Q: The target is a late competence development ComFB family protein from a Bacillota bacterium.

Target sequence: MDLTLLKVENRWQKLVEDVVERFLAEGSFSCSCSKCRTDVAAIALNSLPPDYVPVEYAGELAASGEDLLGRLIQAEDAALKALELVNKAPHHSGASQNALINSNEELVRTVLAEVLEHNQEQTWTKPQLSWALAYSLRELAPKYTTTPKGDAYARVEEIHPSSMAAIYVAVHKALKRVQAEFSTR

Starting nanobody, numbered sequentially along the chain: DVQLVESGGGLVQAGGSLGLSCAASGTIDNVILVGWYRQAPGKQREMVATSNRDGTASYADSAKGRFTISRDNAKNTVYLQMNSLKPEDTAVYYCNYAAIDDDAELEQYWGQGTQVTVSS

Predicted structure:
């Protein structure tokens, strides 16, 4: 199965981005450049426990009786703390183009593909693999970055062996969880 | 009980080469990473090189371009080829196997270490 076709999203991301847009409209930023805006979002997202779901289930799960007000308050608190940090010491450069990416996503896809290749005796459905990807990402401290390198609050780090081991553990836990959940359906 | 035994350490002059090997006494299931670490006197143990199951290697900046990790799964052996050795490479070198058990928990296996001394 081509794992690049599996789409997941962190349900915090839209909430945080909406709060950041509101801060911008209210004039709360000391510097409103795109770098400062995405730095605030990245710092905020890195402070929240990641809440990944497969994209095809995101709307349905959000409508299922979650405390949306409580989640908005959490997103606002995280974004306010991030805004205070960035306002005091902006880390902007004049030319960078910013993308808000959790660097764990590509690493988890790579490790999941390797694990599946080494256990071809088991077969997996697309829903199982989408949830395995989402659950794996929930197990890892998020690493949102705004640039590949350079002066930023959050940048792509070199892969460290201890970080790779954590990713393998997260993937194995996720596959075990998916097997258990789908066997009871 | 699986044991890891390092060999190949010794005294070598700066600019020289050494090959380390690490033999496992049995099979360890679901090994995800193998690696070489080193500890100089008064310093913490640090990563030198690791290899994942597919053979993709990662190196510390101090080792890049000079050291090569390899493995022979049929012999349960991991190797570290060290070239262009410097006095700062002097340390005890340890091999490590990291595996995932049936409960999805990490298990690590460490060797006793082999001394590498690089003289100027």
């Amino acid at each position: 199965m081509d794992l690049t076709l599996l789409k997941v999203e962190n349900r915090w991301q839209k909430l945080v981005e909406d709060v950041v847009e509101r801060f911008l409209a209210e004039g709360s930023f000391s510097c409103s450049c795109s770098k400062c805006r995405t730095d605030v979002a990245a710092i905020a997202l890195n402070s929240l426990p990641p809440d990944y779901v497969p994209v095809e289930y995101a709307g349905e799960l959000a409508a299922s009786g979650e405390d949306l007000l409580g989640r908005l308050i959490q997103a606002e608190d995280a974004a306010l703390k991030a805004l205070e940090l960035v306002n005091k010491a902006p880390h902007h450069s004049g030319a960078s183009q910013n993308a808000l990416i959790n660097s764990n996503e590509e690493l988890v896809r790579t490790v999941l593909a390797e694990v599946l290749e080494h256990n071809q005796e088991q077969t997996w459905t697309k829903p199982q693999l989408s949830w395995a990807l989402a659950y794996s990402l929930r197990e890892l401290a998020p690493k949102y970055t705004t640039t590949p390198k350079g002066d930023a609050y959050a940048r792509v780090e070199e892969i460290h062996p201890s970080s790779m081991a954590a990713i393998y553990v997260a993937v194995h836990k996720a596959l075990k969880r998916v097997q258990a959940e789908f066997s009871t359906r | 009980d699986v044991q890891l035994v390092e060999s190949g350490g010794g005294l070598v002059q700066a600019g020289g080469s050494l090959g380390l090997s690490c033999a496992a006494s049995g099979t360890i299931d679901n090994v995800i990473l193998v690696g070489w670490y080193r500890q100089a006197p008064g310093k913490q143990r640090e990563m030198v090189a690791t290899s994942n199951r597919d053979g993709t290697a990662s190196y510390a900046d101090s080792a890049k371009g000079r050291f090569t990790i390899s493995r022979d799964n049929a012999k349960n052996t991991v190797y570290l080829q060290m070239n262009s050795l410097k006095p700062e490479d002097t340390a005890v070198y340890y091999c490590n196997y990291a595996a995932i058990d049936d409960d999805a928990e990490l298990e690590q296996y460490w060797g006793q270490g082999t001394q590498v001394t690089v003289s100027s």

A: All structures and binding outcomes here are computed rather than measured.

Q: How does the L106F variant fare against the target compared with the starting nanobody?

A: It is predicted to fare far worse. L106, in the binder's CDR3 loop, rests against target A165, whereas the phenylalanine variant has no reliable placement on the target. Both side chains are hydrophobic, so the rigid ring may simply be the wrong shape. The starting design remains the current lead.

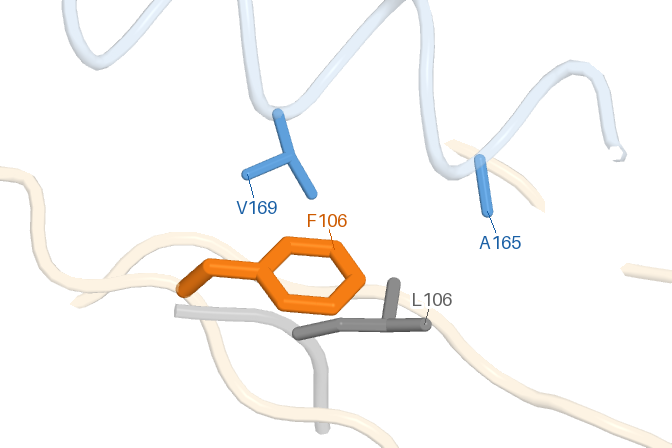
L106F beside target A165 and V169, with the old side chain in gray, the new one in orange and target residues in blue. Here and below, any dashes link polar atoms that lie close in one sampled model; the discussion ignores those that don't recur across predictions.

Q: Does combining N30Y and R53D cost us any binding?

A: Yes, the predicted loss is large, so neither is kept. In the current lead, N30 in CDR1 hydrogen-bonds to target H172, and R53 in CDR2 lies against target E114 and H118. The variant cannot be placed with confidence. Aspartate could repel E114, and tyrosine could disrupt the hydrogen bond, but their effects cannot be separated.

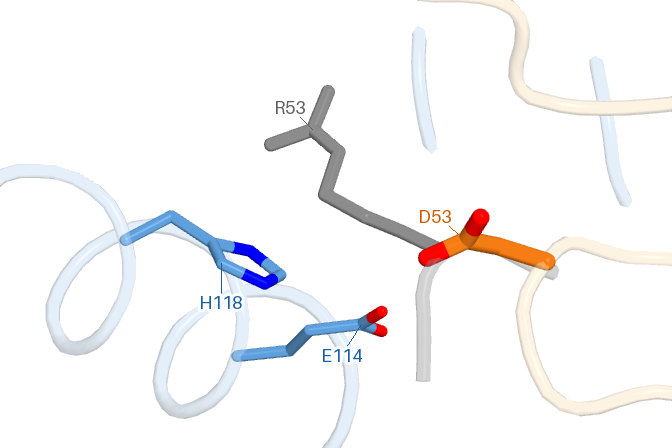
R53D with target E114 and H118.

Q: After L33W and R53Y together, does binding go down?

A: Yes, predicted binding falls sharply, and both are dropped. The binder's L33, in CDR1, normally touches target A165, while R53 meets target E114 and H118. With two large aromatic side chains there, no dependable binding arrangement emerges. Crowding is plausible, though either replacement could be responsible.

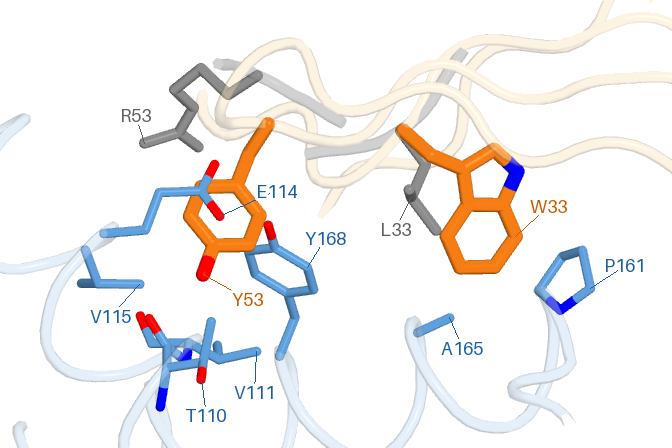
R53Y and L33W, laid onto the earlier design's pose, with target residues including E114, A165 and Y168.

Q: How does D54L compare with the current lead?

A: It is predicted to fare better and becomes the current lead. D54, in CDR2, puts a negative charge beside the target's negative E114. Leucine removes that charge and lies against both E114 and E117, probably trading repulsion for contact with their carbon stems. The binder's N52 also gains a hydrogen bond to E114, and L33 reaches target Y168, although N30 loses its bond to target H172.

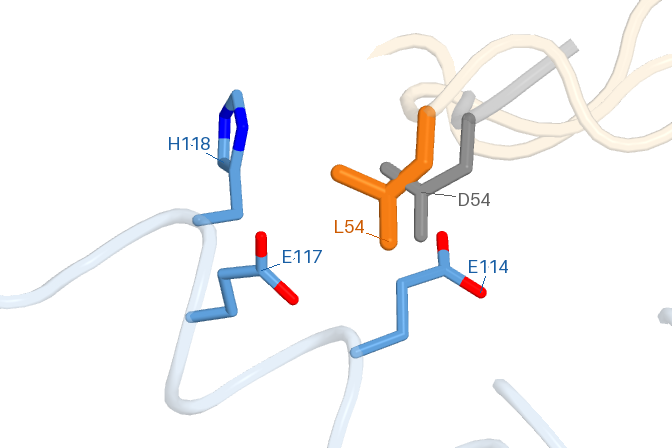
D54L with target E114, E117 and H118.

Q: Is there a cost to R53I?

A: Yes, binding is predicted to weaken, so arginine stays. In the current lead, R53 forms a salt bridge with target E114 and leans on target H118. Isoleucine touches both, and the binder's L54 gains contact with H118. A purely hydrocarbon side chain cannot supply the lost polar interaction, which may explain the decline.

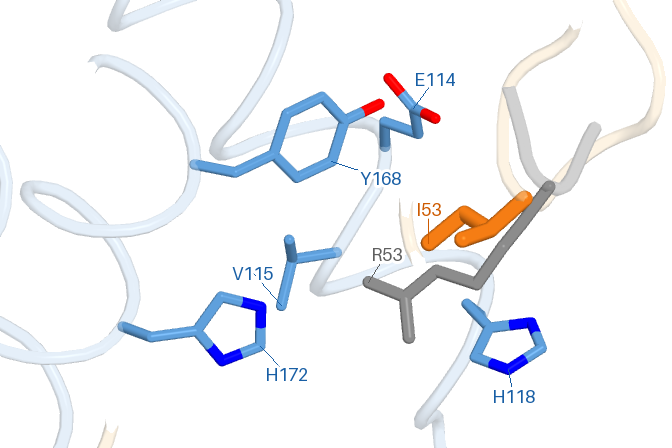
R53I with target residues including E114 and H118.

Q: Does binding drop with D102W?

A: No, it is predicted to stay about level. D102, in CDR3, only grazes target K176, and tryptophan does the same, suggesting that this side chain matters little to the interface. The binder's R53 gains a hydrogen bond to target H118, without a clear benefit. The current lead keeps D102.

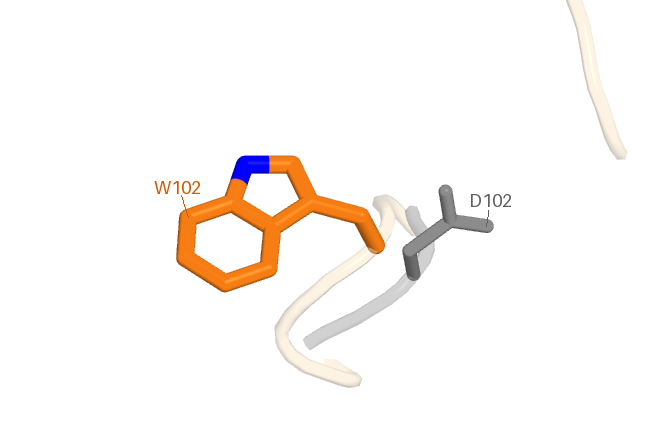
D102W, with no target residue close enough to be drawn.

Q: How does the variant with L54Y and D102Q fare?

A: Far worse, by prediction, and neither is carried forward. The binder's L54 sits against target E114 and E117, while D102 just brushes target K176. The variant has no convincing position on the target. Since position 102 tolerates tryptophan, the ring at 54 is the likelier cause, but this pair cannot establish that.

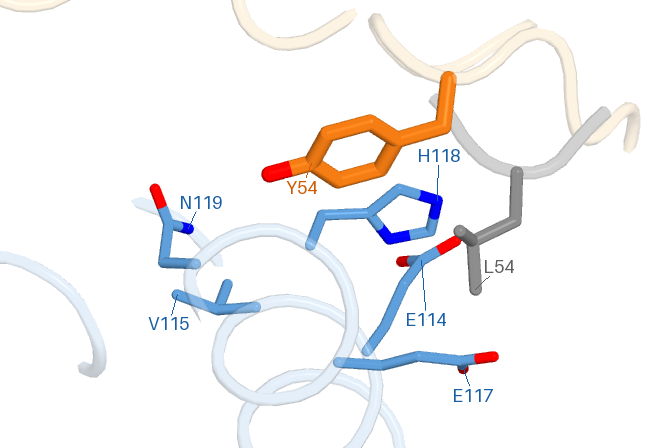
L54Y with target residues including E114, E117 and H118.

Q: Do we give up any binding with A104Y?

A: Yes, a great deal is predicted to be lost, so alanine stays. A104, in CDR3, nestles against target H172 and K173, and with tyrosine the complex cannot be modelled confidently. The small methyl group probably lets the loop approach the helix more closely than a ring would.

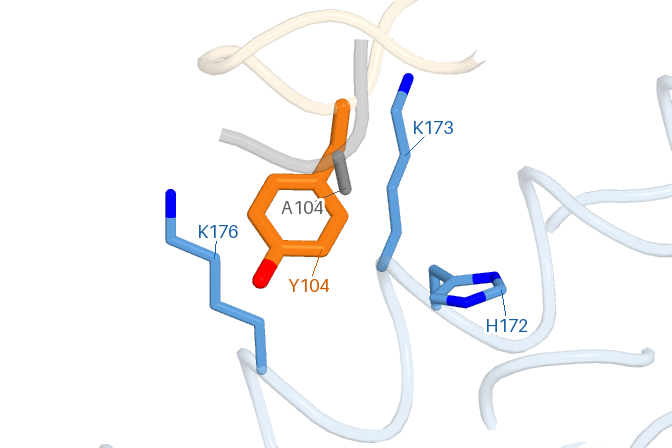
A104Y with target H172, K173 and K176.

Q: Does binding go down after L106K?

A: Yes, predicted binding goes down, and the current lead is unchanged. The binder's L106 now covers target A165 and V169. Lysine makes no consistent contact with the target, and the nanobody sits differently. A charged tip probably suits this hydrophobic patch poorly.

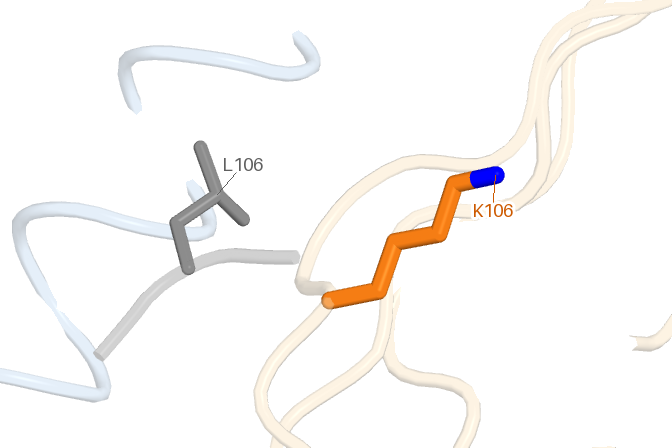
L106K, with the old binder laid onto the new pose and no target residue close enough to be drawn.

Q: How does I32V measure up?

A: It is predicted to fare better and becomes the current lead. Isoleucine and valine at this CDR1 position both rest on target Y168, so one carbon is removed while the hydrophobic contact survives. The binder's R53 gains a hydrogen bond to target H118, but that also appears with D102W without helping. The contacts do not clearly explain the improvement.

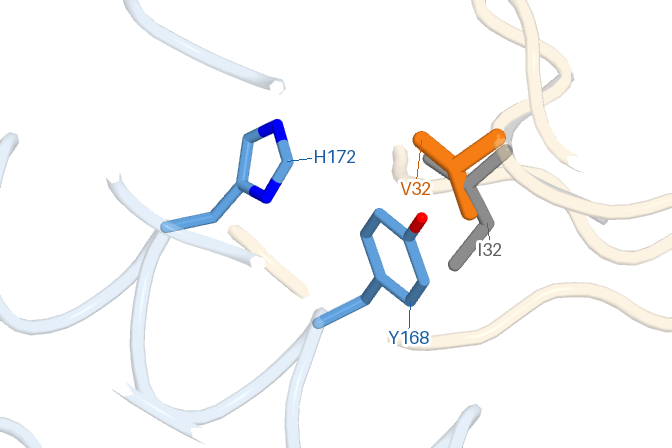
I32V with target Y168 and H172.

Q: Does E105T cost anything?

A: No, predicted binding holds at about the same level. Neither glutamate nor threonine at this CDR3 position keeps a steady contact with the target, which may be why removing the charge matters so little. The current lead retains E105.

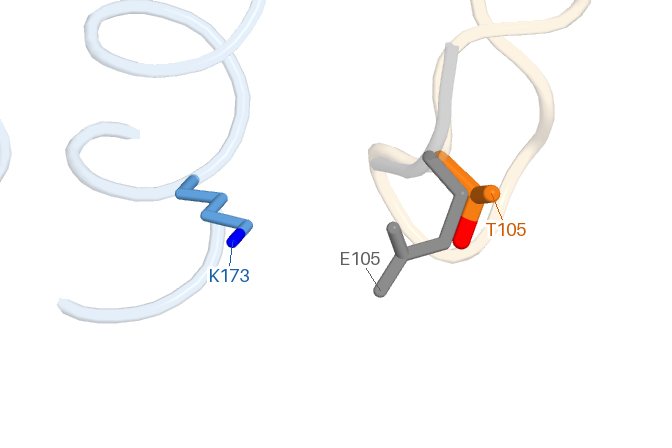
E105T with target K173.

Q: Does binding fall with R53N?

A: Yes, it is predicted to fall, and the replacement is dropped. In the current lead, R53 lies against target H118 and hydrogen-bonds to it. Asparagine only skims target E114 and H118. It is polar, but probably too short to engage them well.

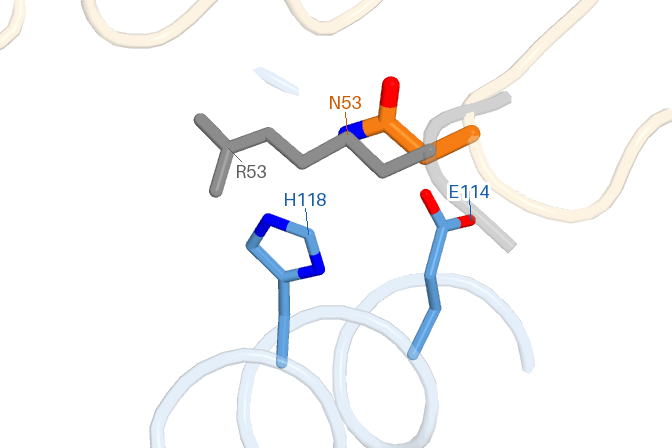
R53N with target E114 and H118.

Q: How do R53Q and A98Y fare together?

A: They are predicted to fare better, and this variant becomes the current lead. Glutamine gives up arginine's hydrogen bond to target H118, but lies against both H118 and E114 and forms a hydrogen bond with E114 involving the backbone. In CDR3, A98 has no steady target contact, whereas tyrosine reaches target P161 and A165, a nonpolar surface suited to a ring.

Elsewhere in the binder, framework Y37 meets P161, L54 reaches H118, and N30 regains its bond to target H172. Glutamine's reach and tyrosine's added coverage could both help, but neither can be credited alone.

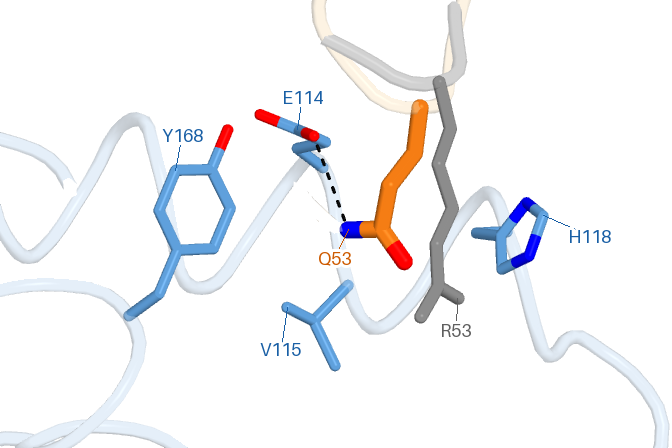
R53Q with target E114, V115, H118 and Y168.

Q: Is any binding lost with L106S?

A: Yes, the predicted loss is large, so leucine stays. The binder's L106 spans target A165 and V169, while the small, polar serine scarcely reaches V169. The binder also loses N30's hydrogen bond to target H172, Y98's contact with target P161 and D102's backbone hydrogen bond to target K176. Leucine may therefore help seat the wider interface.

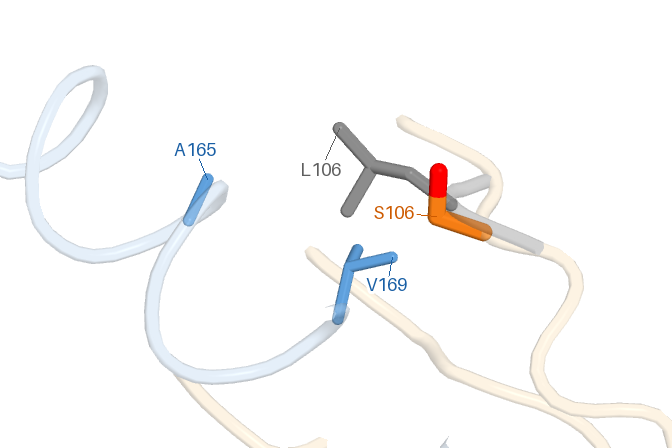
L106S with target A165 and V169.

Q: After V32I and L106M, does binding go down?

A: Yes, it is predicted to drop steeply, and neither is kept. Isoleucine at binder position 32 still touches target Y168, while methionine at 106 keeps target A165 but loses V169. The N30 bond to target H172 and the Y98 contact with target P161 also disappear. Isoleucine has already fared worse than valine, and flexible methionine may fit less well than leucine, so both could contribute.

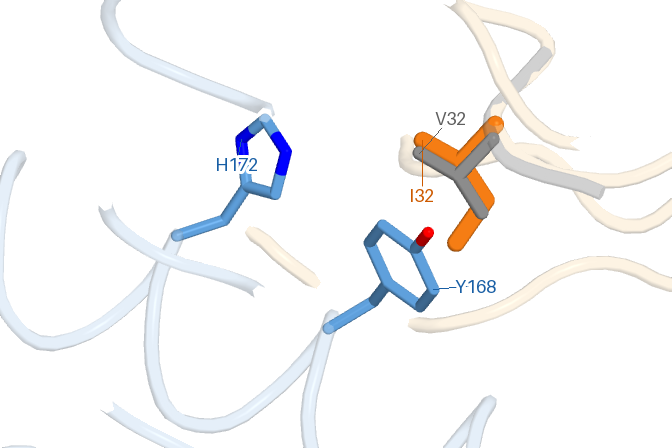
V32I with target Y168 and H172.

Q: Which design is best overall?

A: The one carrying I32V, R53Q, D54L and A98Y. It is predicted to bind far better than the starting nanobody, with a confidently modelled interface.

Its sequence is: DVQLVESGGGLVQAGGSLGLSCAASGTIDNVVLVGWYRQAPGKQREMVATSNQLGTASYADSAKGRFTISRDNAKNTVYLQMNSLKPEDTAVYYCNYYAIDDDAELEQYWGQGTQVTVSS

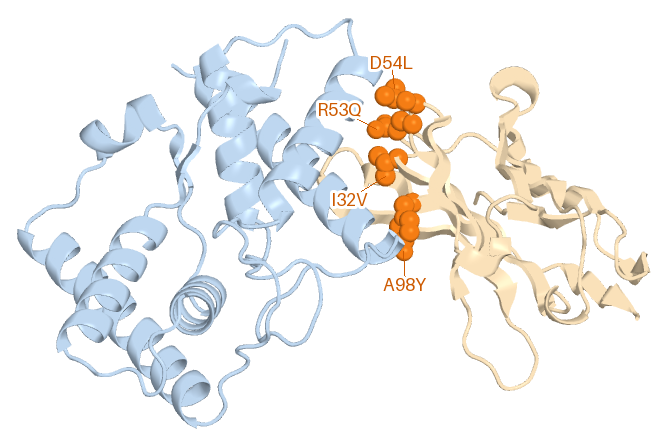
The whole final complex, with the target in pale blue, the binder in pale orange and side chains that differ from the start as orange spheres.

Q: What does this target want from a binder?

A: The predictions favor closely fitted, mostly hydrophobic coverage of the helical surface from target P161 to K173. Binder Y37, M47, T50 and Y98 gather around P161, V32 meets Y168, and I100 spans Y168, V169 and H172. Leucine at 106, over A165 and V169, is preferred to every alternative tried, and small alanine suits 104. Binder N30 and the D102 backbone add hydrogen bonds to target H172 and K176, while positions 102 and 105 tolerate the single replacements tried.

Against target E114, E117 and H118, the predictions favor uncharged leucine at binder position 54, with N52 hydrogen-bonding to E114. Position 53 appears to want a long polar side chain: arginine, or glutamine when accompanied by Y98.

They disfavor a negative charge at 54, isoleucine or asparagine at 53, and aromatic rings at 104 or 106. Added bulk looks most promising where a side chain falls short of the target, as at 98, and risky where the fit is already close.